Nanobody side chains at the surface of a YciI family protein

The target was a bacterial protein of the YciI family. Its binding site was mostly helical, with a hydrophobic patch among polar and charged side chains.

Target sequence: MKYVCLGYIEEKKWETMSASGRNDFIDTCFAYDDVLRKEGRFIGGEALQSSRNAVTLQWKNGKVSITEGPYAETKEQLGGILILEARDLNHAIQLMSKHPGVKAGPFEIRPAEDLTGMILDSERRRSERGNEPERSGT

Starting nanobody (VHH) sequence: EVQLVESGGGLVQTGGSLRLSCTASGSISSFDVMGWYRQVPGTQYELVAGIYPGDSTSWEDSVKGRFTISRDNAKNTLYLQMNSLKPEDTGMYYCAGDDIRLDTMSWGQGTQVTVSS

Structure prediction before any mutation:
Amino acid sequence: MKYVCLGYIEEKKWETMSASGRNDFIDTCFAYDDVLRKEGRFIGGEALQSSRNAVTLQWKNGKVSITEGPYAETKEQLGGILILEARDLNHAIQLMSKHPGVKAGPFEIRPAEDLTGMILDSERRRSERGNEPERSGT
Amino acid sequence: EVQLVESGGGLVQTGGSLRLSCTASGSISSFDVMGWYRQVPGTQYELVAGIYPGDSTSWEDSVKGRFTISRDNAKNTLYLQMNSLKPEDTGMYYCAGDDIRLDTMSWGQGTQVTVSS
Repeated sequence: MKYVCLGYIEEKKWETMSASGRNDFIDTCFAYDDVLRKEGRFIGGEALQSSRNAVTLQWKNGKVSITEGPYAETKEQLGGILILEARDLNHAIQLMSKHPGVKAGPFEIRPAEDLTGMILDSERRRSERGNEPERSGT
Repeated sequence: EVQLVESGGGLVQTGGSLRLSCTASGSISSFDVMGWYRQVPGTQYELVAGIYPGDSTSWEDSVKGRFTISRDNAKNTLYLQMNSLKPEDTGMYYCAGDDIRLDTMSWGQGTQVTVSS
């Protein structure tokens, strides 16, 4: 099963680290990521740029509203994501607890929804709608 | 199952040094991650130092610059060199090895480190 791990950081603390300190941390994180990949536990991951580079889109007054910056202005901002392959939540916690990134800030772990059934059902409905006359105008 | 046995703990004065050893009954190269943990009386376990592939290391902030983790794969031994010891370093020290493929974590029985004022 897939588990999404949301890593948060205090960007000011990250920005004030020495270059050697950041490199030591990154090297350890990437070494652990490589173990996860080798053992089939790593589905994907991305490190995010500063939240100052974010854009927020919202539906307002019948249209898309666009504002610069993150949706929530908080001390800790989303800094990256990691998607794990794990048996259950306890296994995901065990894998993530050993990730050096936990030292930089909290991780929120949630199981991913399995959309396979919903996708197949939707695909069937859209295909059948395209091949059949309009039924009731619904 | 790989067994881990710690040695080298003891009583030492503030500012002293100790070298902990962790000898494995099998190859330590079978572990993806190894580390030293400690339990200070009345607290939970904390990672003191971890060693990752390529000998990248992770440290608890209070020990950085004072402790050195290393391993010798030929001797199947993990080491923790502890310098400039402080009373707050007192605790039970455990060696651990993590096999991510098998989802197993091996622990030693622990070795006591006591730092007197």

Numbering is sequential along each chain and follows no antibody scheme. The target offered Tyr32, Val35, Leu95 and Pro100 for packing, along with the basic residues Arg41, Arg87, Lys98 and Lys103. The nanobody met this surface with all three of its binding loops, chiefly CDR2 and CDR3.

Each mutant carried one edit to the nanobody and was compared with the baseline, meaning the best design up to that point. All structures and binding effects here are computed estimates that only experiments could confirm.

Asp98Glu lengthened an acidic CDR3 side chain that lay against the target's Lys98 and formed a salt bridge with it. (The shared number is a coincidence.) The predicted binding call was a loss. The mutant could not be placed reliably on the target, so its contacts were unknown. Since the charge was preserved, the extra methylene may have put the carboxylate in a poorer position.

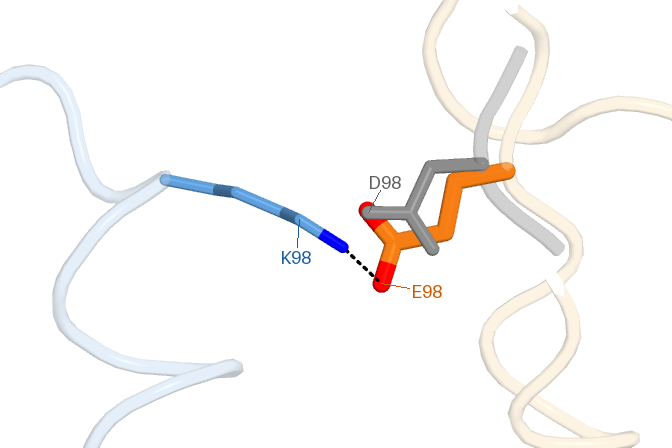
Asp98Glu beside target Lys98, with the old side chain in gray, the new one in orange and the target in blue. Only one of the repeated predictions is pictured each time, with dashes for its possible hydrogen bonds; a bond that most other predictions lack is treated as absent in the text.

Tyr52Phe removed the hydroxyl from a CDR2 tyrosine that rested on the target's Thr28, Tyr32 and Pro100 and hydrogen-bonded to the backbone of its Lys98. Computed affinity went down, and no dependable model of the complex emerged. Phenylalanine keeps the ring, which suggests that the hydroxyl and its hydrogen bond mattered.

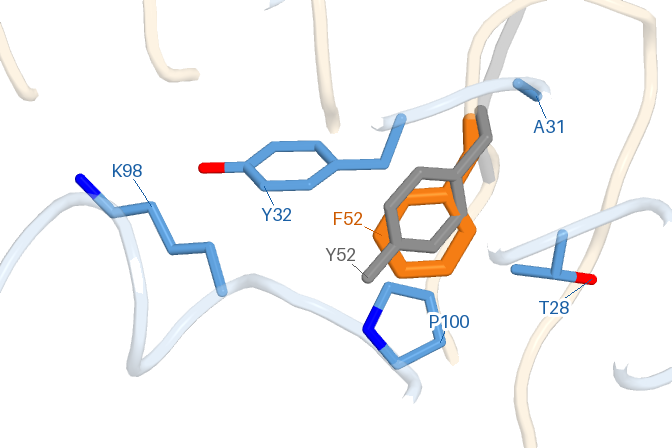
Tyr52Phe overlaid on the baseline pose, among target Thr28, Tyr32, Lys98 and Pro100.

Asp103Gln put a longer, neutral amide in CDR3. The aspartate had formed salt bridges with target Arg41 and Arg87, lain against Arg87 and His91, and hydrogen-bonded to His91. The edit was predicted to be unfavorable. The binding geometry became uncertain, plausibly because an amide cannot balance the charge of neighboring arginines.

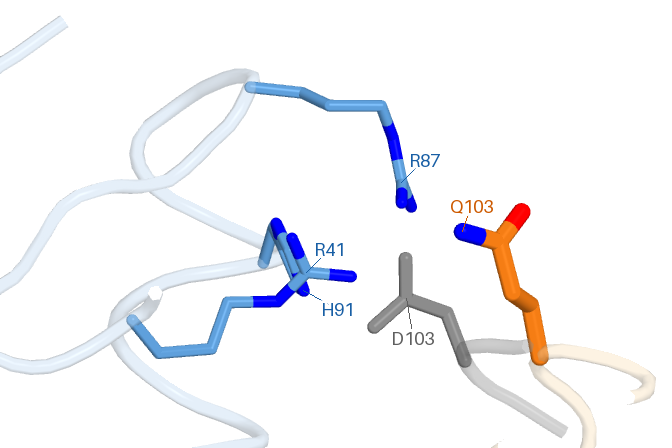
Asp103Gln overlaid on the baseline pose, with target Arg41, Arg87 and His91.

Tyr52Leu offered a branched aliphatic group in place of the ring that met target Thr28, Tyr32 and Pro100. The prediction was a loss of binding, with no trustworthy placement. Leucine is hydrophobic, but it probably could replace neither the flat face nor the polar tip of tyrosine.

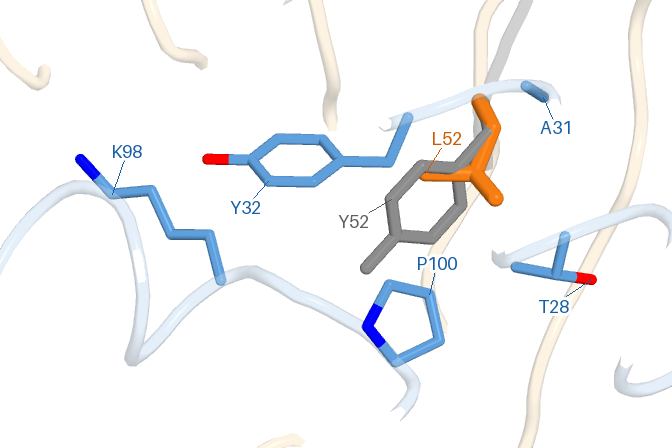
Tyr52Leu on the baseline pose, near target Thr28, Tyr32, Lys98 and Pro100.

Asp98Pro exchanged the carboxylate paired with target Lys98 for a small, rigid ring. Expected affinity fell, and the arrangement of the complex was unresolved. Proline cannot form the salt bridge and also restricts the backbone, so either change could have been responsible.

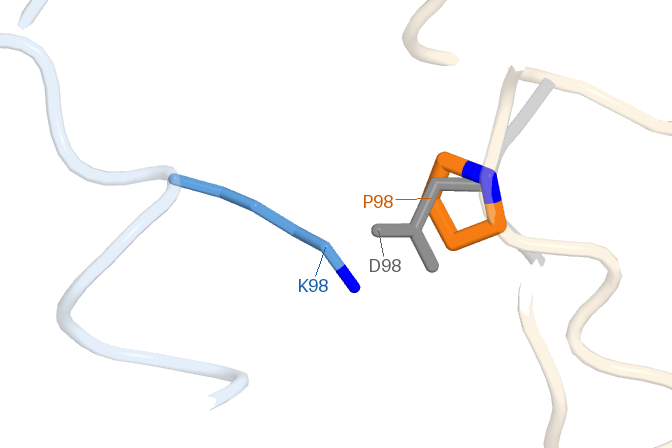
Asp98Pro on the baseline pose, beside target Lys98.

Thr57Leu altered a CDR2 residue that hydrogen-bonded to target Thr28 through its backbone. The modelled effect on binding was unfavorable, and no clear pose was found. The known contact did not explain this, because leucine has the same backbone groups. Threonine, which branches at its beta carbon, may have helped to hold the local chain in shape.

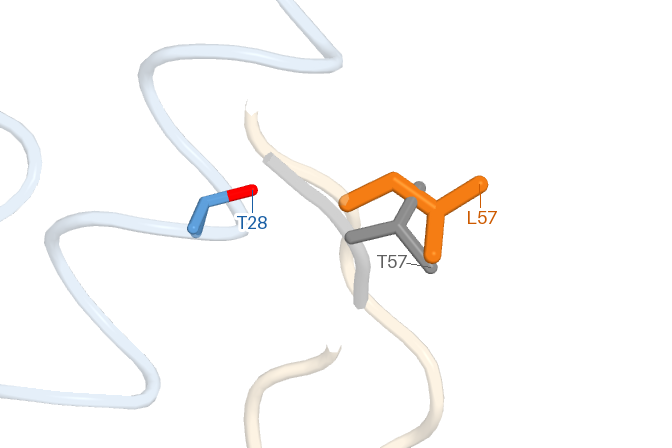
Thr57Leu next to target Thr28.

Tyr52Thr placed a short, hydroxyl-bearing side chain where tyrosine had spanned target Thr28, Tyr32 and Pro100 to reach the Lys98 backbone. The computed call was a loss. There was no reliable structure to inspect, but threonine's hydroxyl presumably sat too near its own backbone to bridge the same distance.

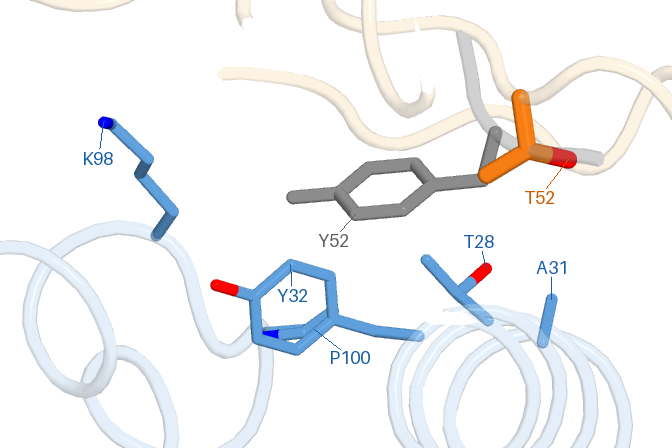
Tyr52Thr on the baseline pose, with target Thr28, Tyr32, Lys98 and Pro100.

Met105Glu introduced a negative charge in CDR3, where methionine had leaned against target Lys98. Predicted affinity rose, and this mutant became the baseline. Glu105 formed a salt bridge with the lysine, while the backbone hydrogen bond from nanobody Thr57 to target Thr28 disappeared. Matching the lysine's charge apparently outweighed that cost.

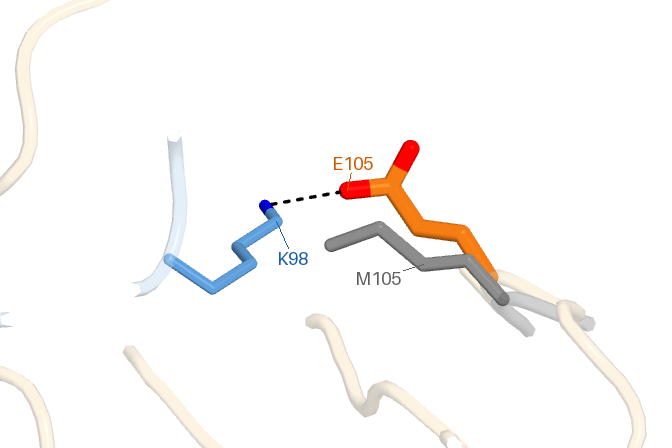
Met105Glu beside target Lys98.

Ser56Asn enlarged a polar CDR2 residue that touched target Thr28. The edit was computed to favor binding and joined Glu105 in the baseline. Asn56 reached both Asp27 and Thr28 on the target, and the backbone hydrogen bond of nanobody Thr57 returned. The larger side chain may have seated this part of CDR2 better against the helix.

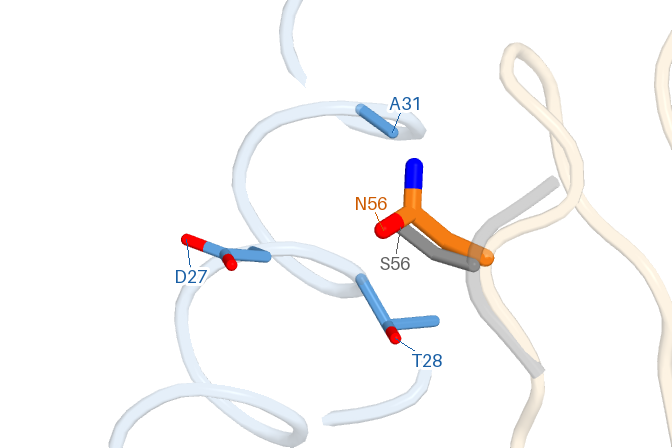
Ser56Asn with target Asp27, Thr28 and Ala31.

Tyr52Lys substituted a flexible, positive side chain for the ring lying on target Thr28, Tyr32 and Pro100. The predicted call was a large loss of binding, and the mutant had no convincing pose. Besides giving up the ring and hydroxyl, it probably brought a charge into a largely nonpolar spot near the target's own Lys98.

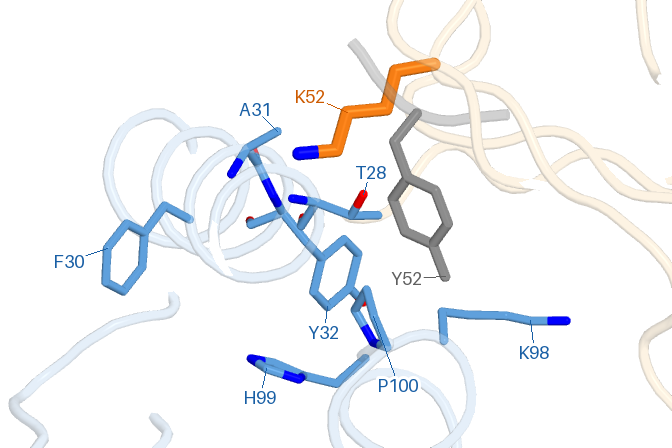
Tyr52Lys on the baseline pose, among target residues including Thr28, Tyr32, Lys98 and Pro100.

Pro53Gly removed the CDR2 ring that sat against target Val35. Modelled affinity dropped sharply, and the complex could not be defined with confidence. Glycine has no side chain to pack and allows far more backbone motion, so the loop likely lost both contact and stiffness.

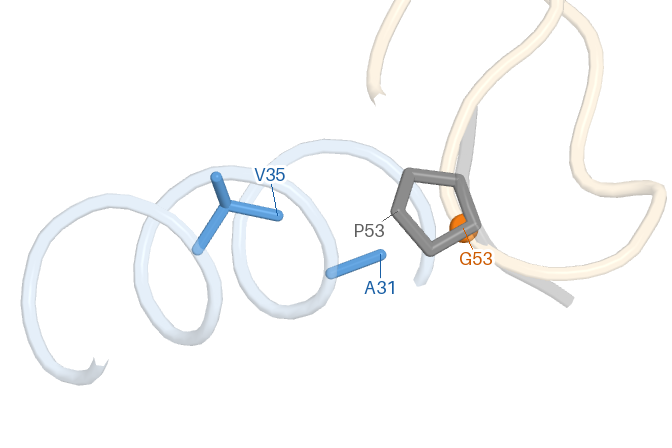
Pro53Gly on the baseline pose, near target Ala31 and Val35.

Ser58Leu put a larger, hydrophobic residue at a CDR2 position that had only grazed target Lys103. The prediction was strongly favorable, and Leu58 was carried forward with Asn56 and Glu105. The leucine settled against target Pro100 and Lys103. A proline ring and the hydrocarbon stem of a lysine both offer nonpolar surface, which serine was probably too small and polar to cover.

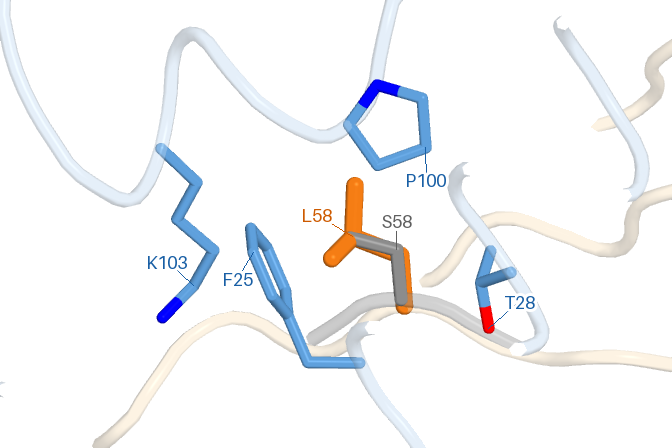
Ser58Leu among target Phe25, Thr28, Pro100 and Lys103.

Asp98Tyr replaced the aspartate bridged to target Lys98 with an aromatic residue. The binding call was essentially no predicted change, so the baseline kept Asp98. The tyrosine lay against target Gln94, Leu95 and Lys98. Nanobody Ile100 gained contact with target Leu36 but lost Leu95 and its backbone hydrogen bond to Arg41. Nanobody Glu105 gained a hydrogen bond to target Gln94, while nanobody Tyr37 lost one to target Lys98. The gains seem to have offset the losses. The salt bridge from position 98 was thus replaceable here, perhaps because Glu105 now also paired with the lysine.

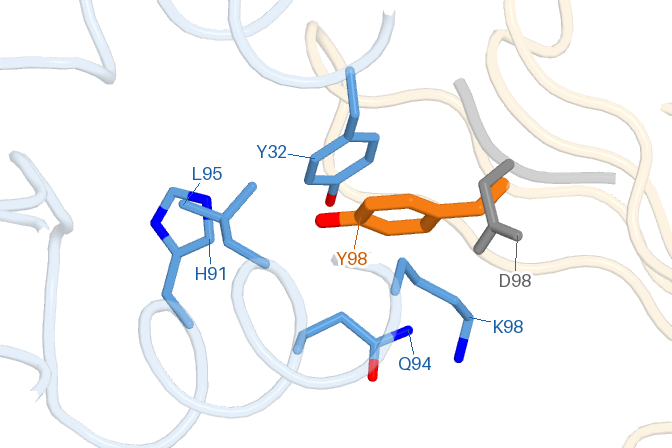
Asp98Tyr with target Tyr32, His91, Gln94, Leu95 and Lys98.

Ile100Thr made a CDR3 residue smaller and more polar. In the baseline, the isoleucine touched target Tyr32, Val35, Glu39 and Leu95, and its backbone hydrogen-bonded to Arg41. Computed affinity declined. Threonine retained only Val35 and Glu39, although nanobody Asp103 gained a backbone hydrogen bond to target Gln94. A hydroxyl was probably a poor match for this mostly hydrophobic patch.

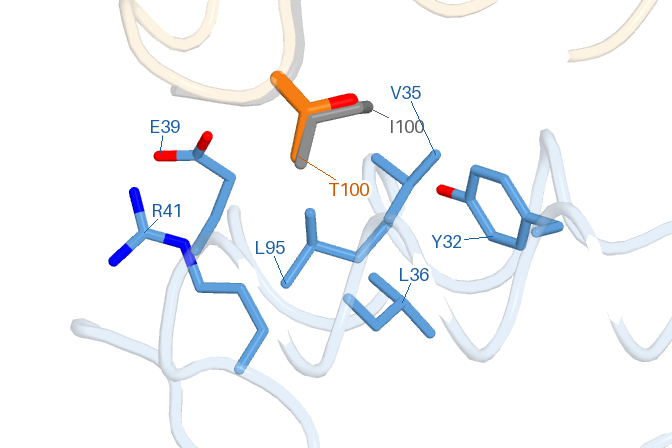
Ile100Thr among target Tyr32, Val35, Glu39, Arg41 and Leu95.

Thr57Asp placed an acid on the residue whose backbone bonded to target Thr28. The edit was predicted to be strongly unfavorable. That hydrogen bond persisted, so the contacts left the result unexplained. Like leucine, aspartate lacks threonine's beta branch and hydroxyl, which again hints at a role in local structure.

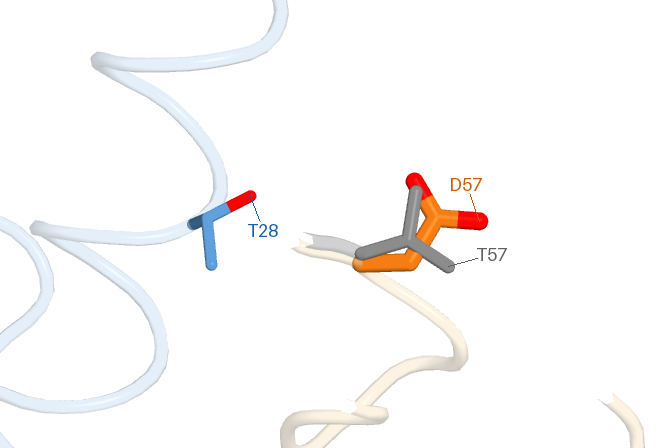
Thr57Asp next to target Thr28.

Ile100Trp brought a bulky indole to the space where isoleucine met target Tyr32, Val35, Glu39 and Leu95. The modelled call was a large loss of binding. No credible placement resulted, most likely because tryptophan was too big for the available room.

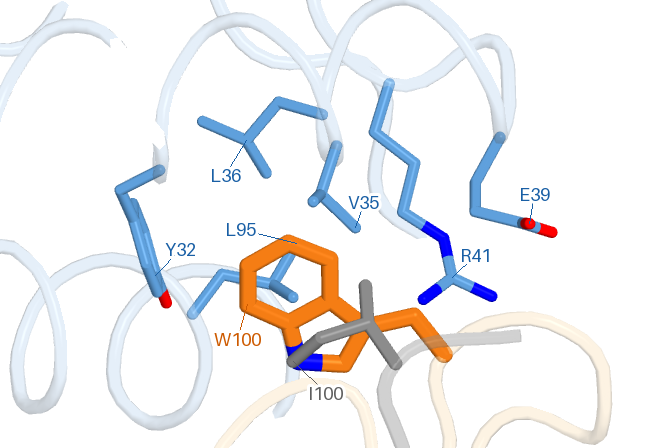
Ile100Trp on the baseline pose, with target Tyr32, Val35, Glu39, Arg41 and Leu95.

Pro53Ser put a small polar residue in place of the proline, which in this baseline touched target Ala31 and Val35. Expected affinity went down. Serine made only glancing contact with the pair, though nanobody Asn56 now reached Ala31. As with glycine, the likely cost was proline's nonpolar surface and rigidity.

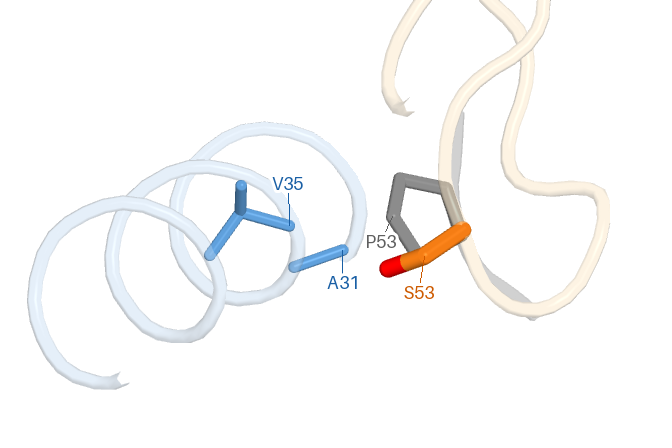
Pro53Ser near target Ala31 and Val35.

Ile100Val trimmed one carbon from the side chain lying among target Tyr32, Val35, Glu39 and Leu95. It had no appreciable effect on predicted binding, and the baseline kept isoleucine. Valine no longer reached Tyr32 or Leu95, but it held Val35, Glu39 and the backbone hydrogen bond to Arg41. Threonine has nearly the same shape and had fared worse, so its polarity or the missing hydrogen bond probably mattered more than its shorter reach.

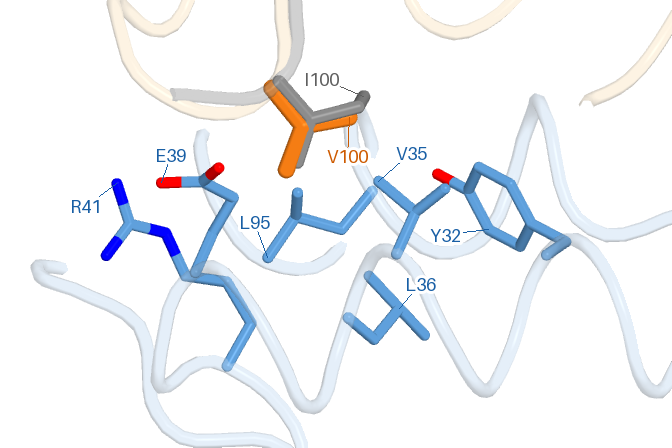
Ile100Val among target Tyr32, Val35, Glu39, Arg41 and Leu95.

The best design overall was Ser56Asn/Ser58Leu/Met105Glu. It was predicted to bind far better than the starting nanobody, and its interface was modelled with confidence.

Final sequence: EVQLVESGGGLVQTGGSLRLSCTASGSISSFDVMGWYRQVPGTQYELVAGIYPGDNTLWEDSVKGRFTISRDNAKNTLYLQMNSLKPEDTGMYYCAGDDIRLDTESWGQGTQVTVSS

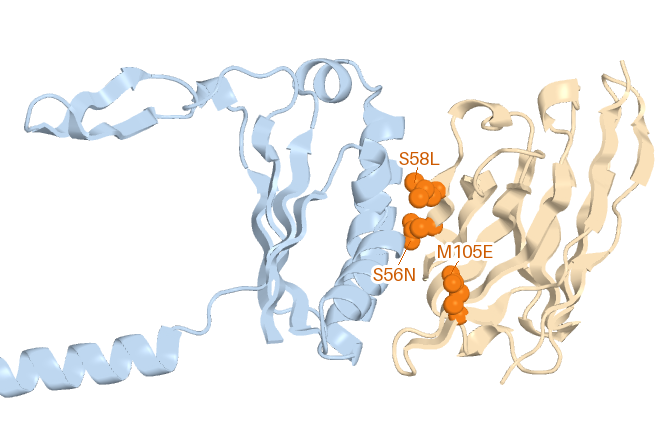
The whole final complex, with the target in pale blue, the nanobody in pale orange and the side chains of Ser56Asn/Ser58Leu/Met105Glu as orange spheres.

Taken together, the predictions favored a binder that covered the target's nonpolar surface closely and met its basic residues with acids. In CDR2 this meant tyrosine at 52, with both ring and hydroxyl, and proline at 53 against target Ala31 and Val35. It also meant asparagine at 56 beside target Asp27 and Thr28, threonine at 57, and leucine at 58 over target Pro100 and Lys103. Nanobody Trp59 and Asp61 also engaged Lys103 but were never varied.

In CDR3, the predictions favored a medium-sized, branched hydrophobic residue at 100, either isoleucine or valine. They favored aspartate at 103 for target Arg41 and Arg87, and glutamate at 105 for target Lys98. With Glu105 present, position 98 accepted aspartate or tyrosine about equally.

The computed results argued against replacing the nanobody's Tyr52, Pro53 or Thr57, against neutral glutamine at 103, and against a polar or very bulky residue at 100. Glutamate and proline at 98 were also disfavored in the starting design. Even conservative edits could lower predicted binding where a side chain already made a specific polar contact, whereas the gains came at positions that had made only packing or glancing contacts.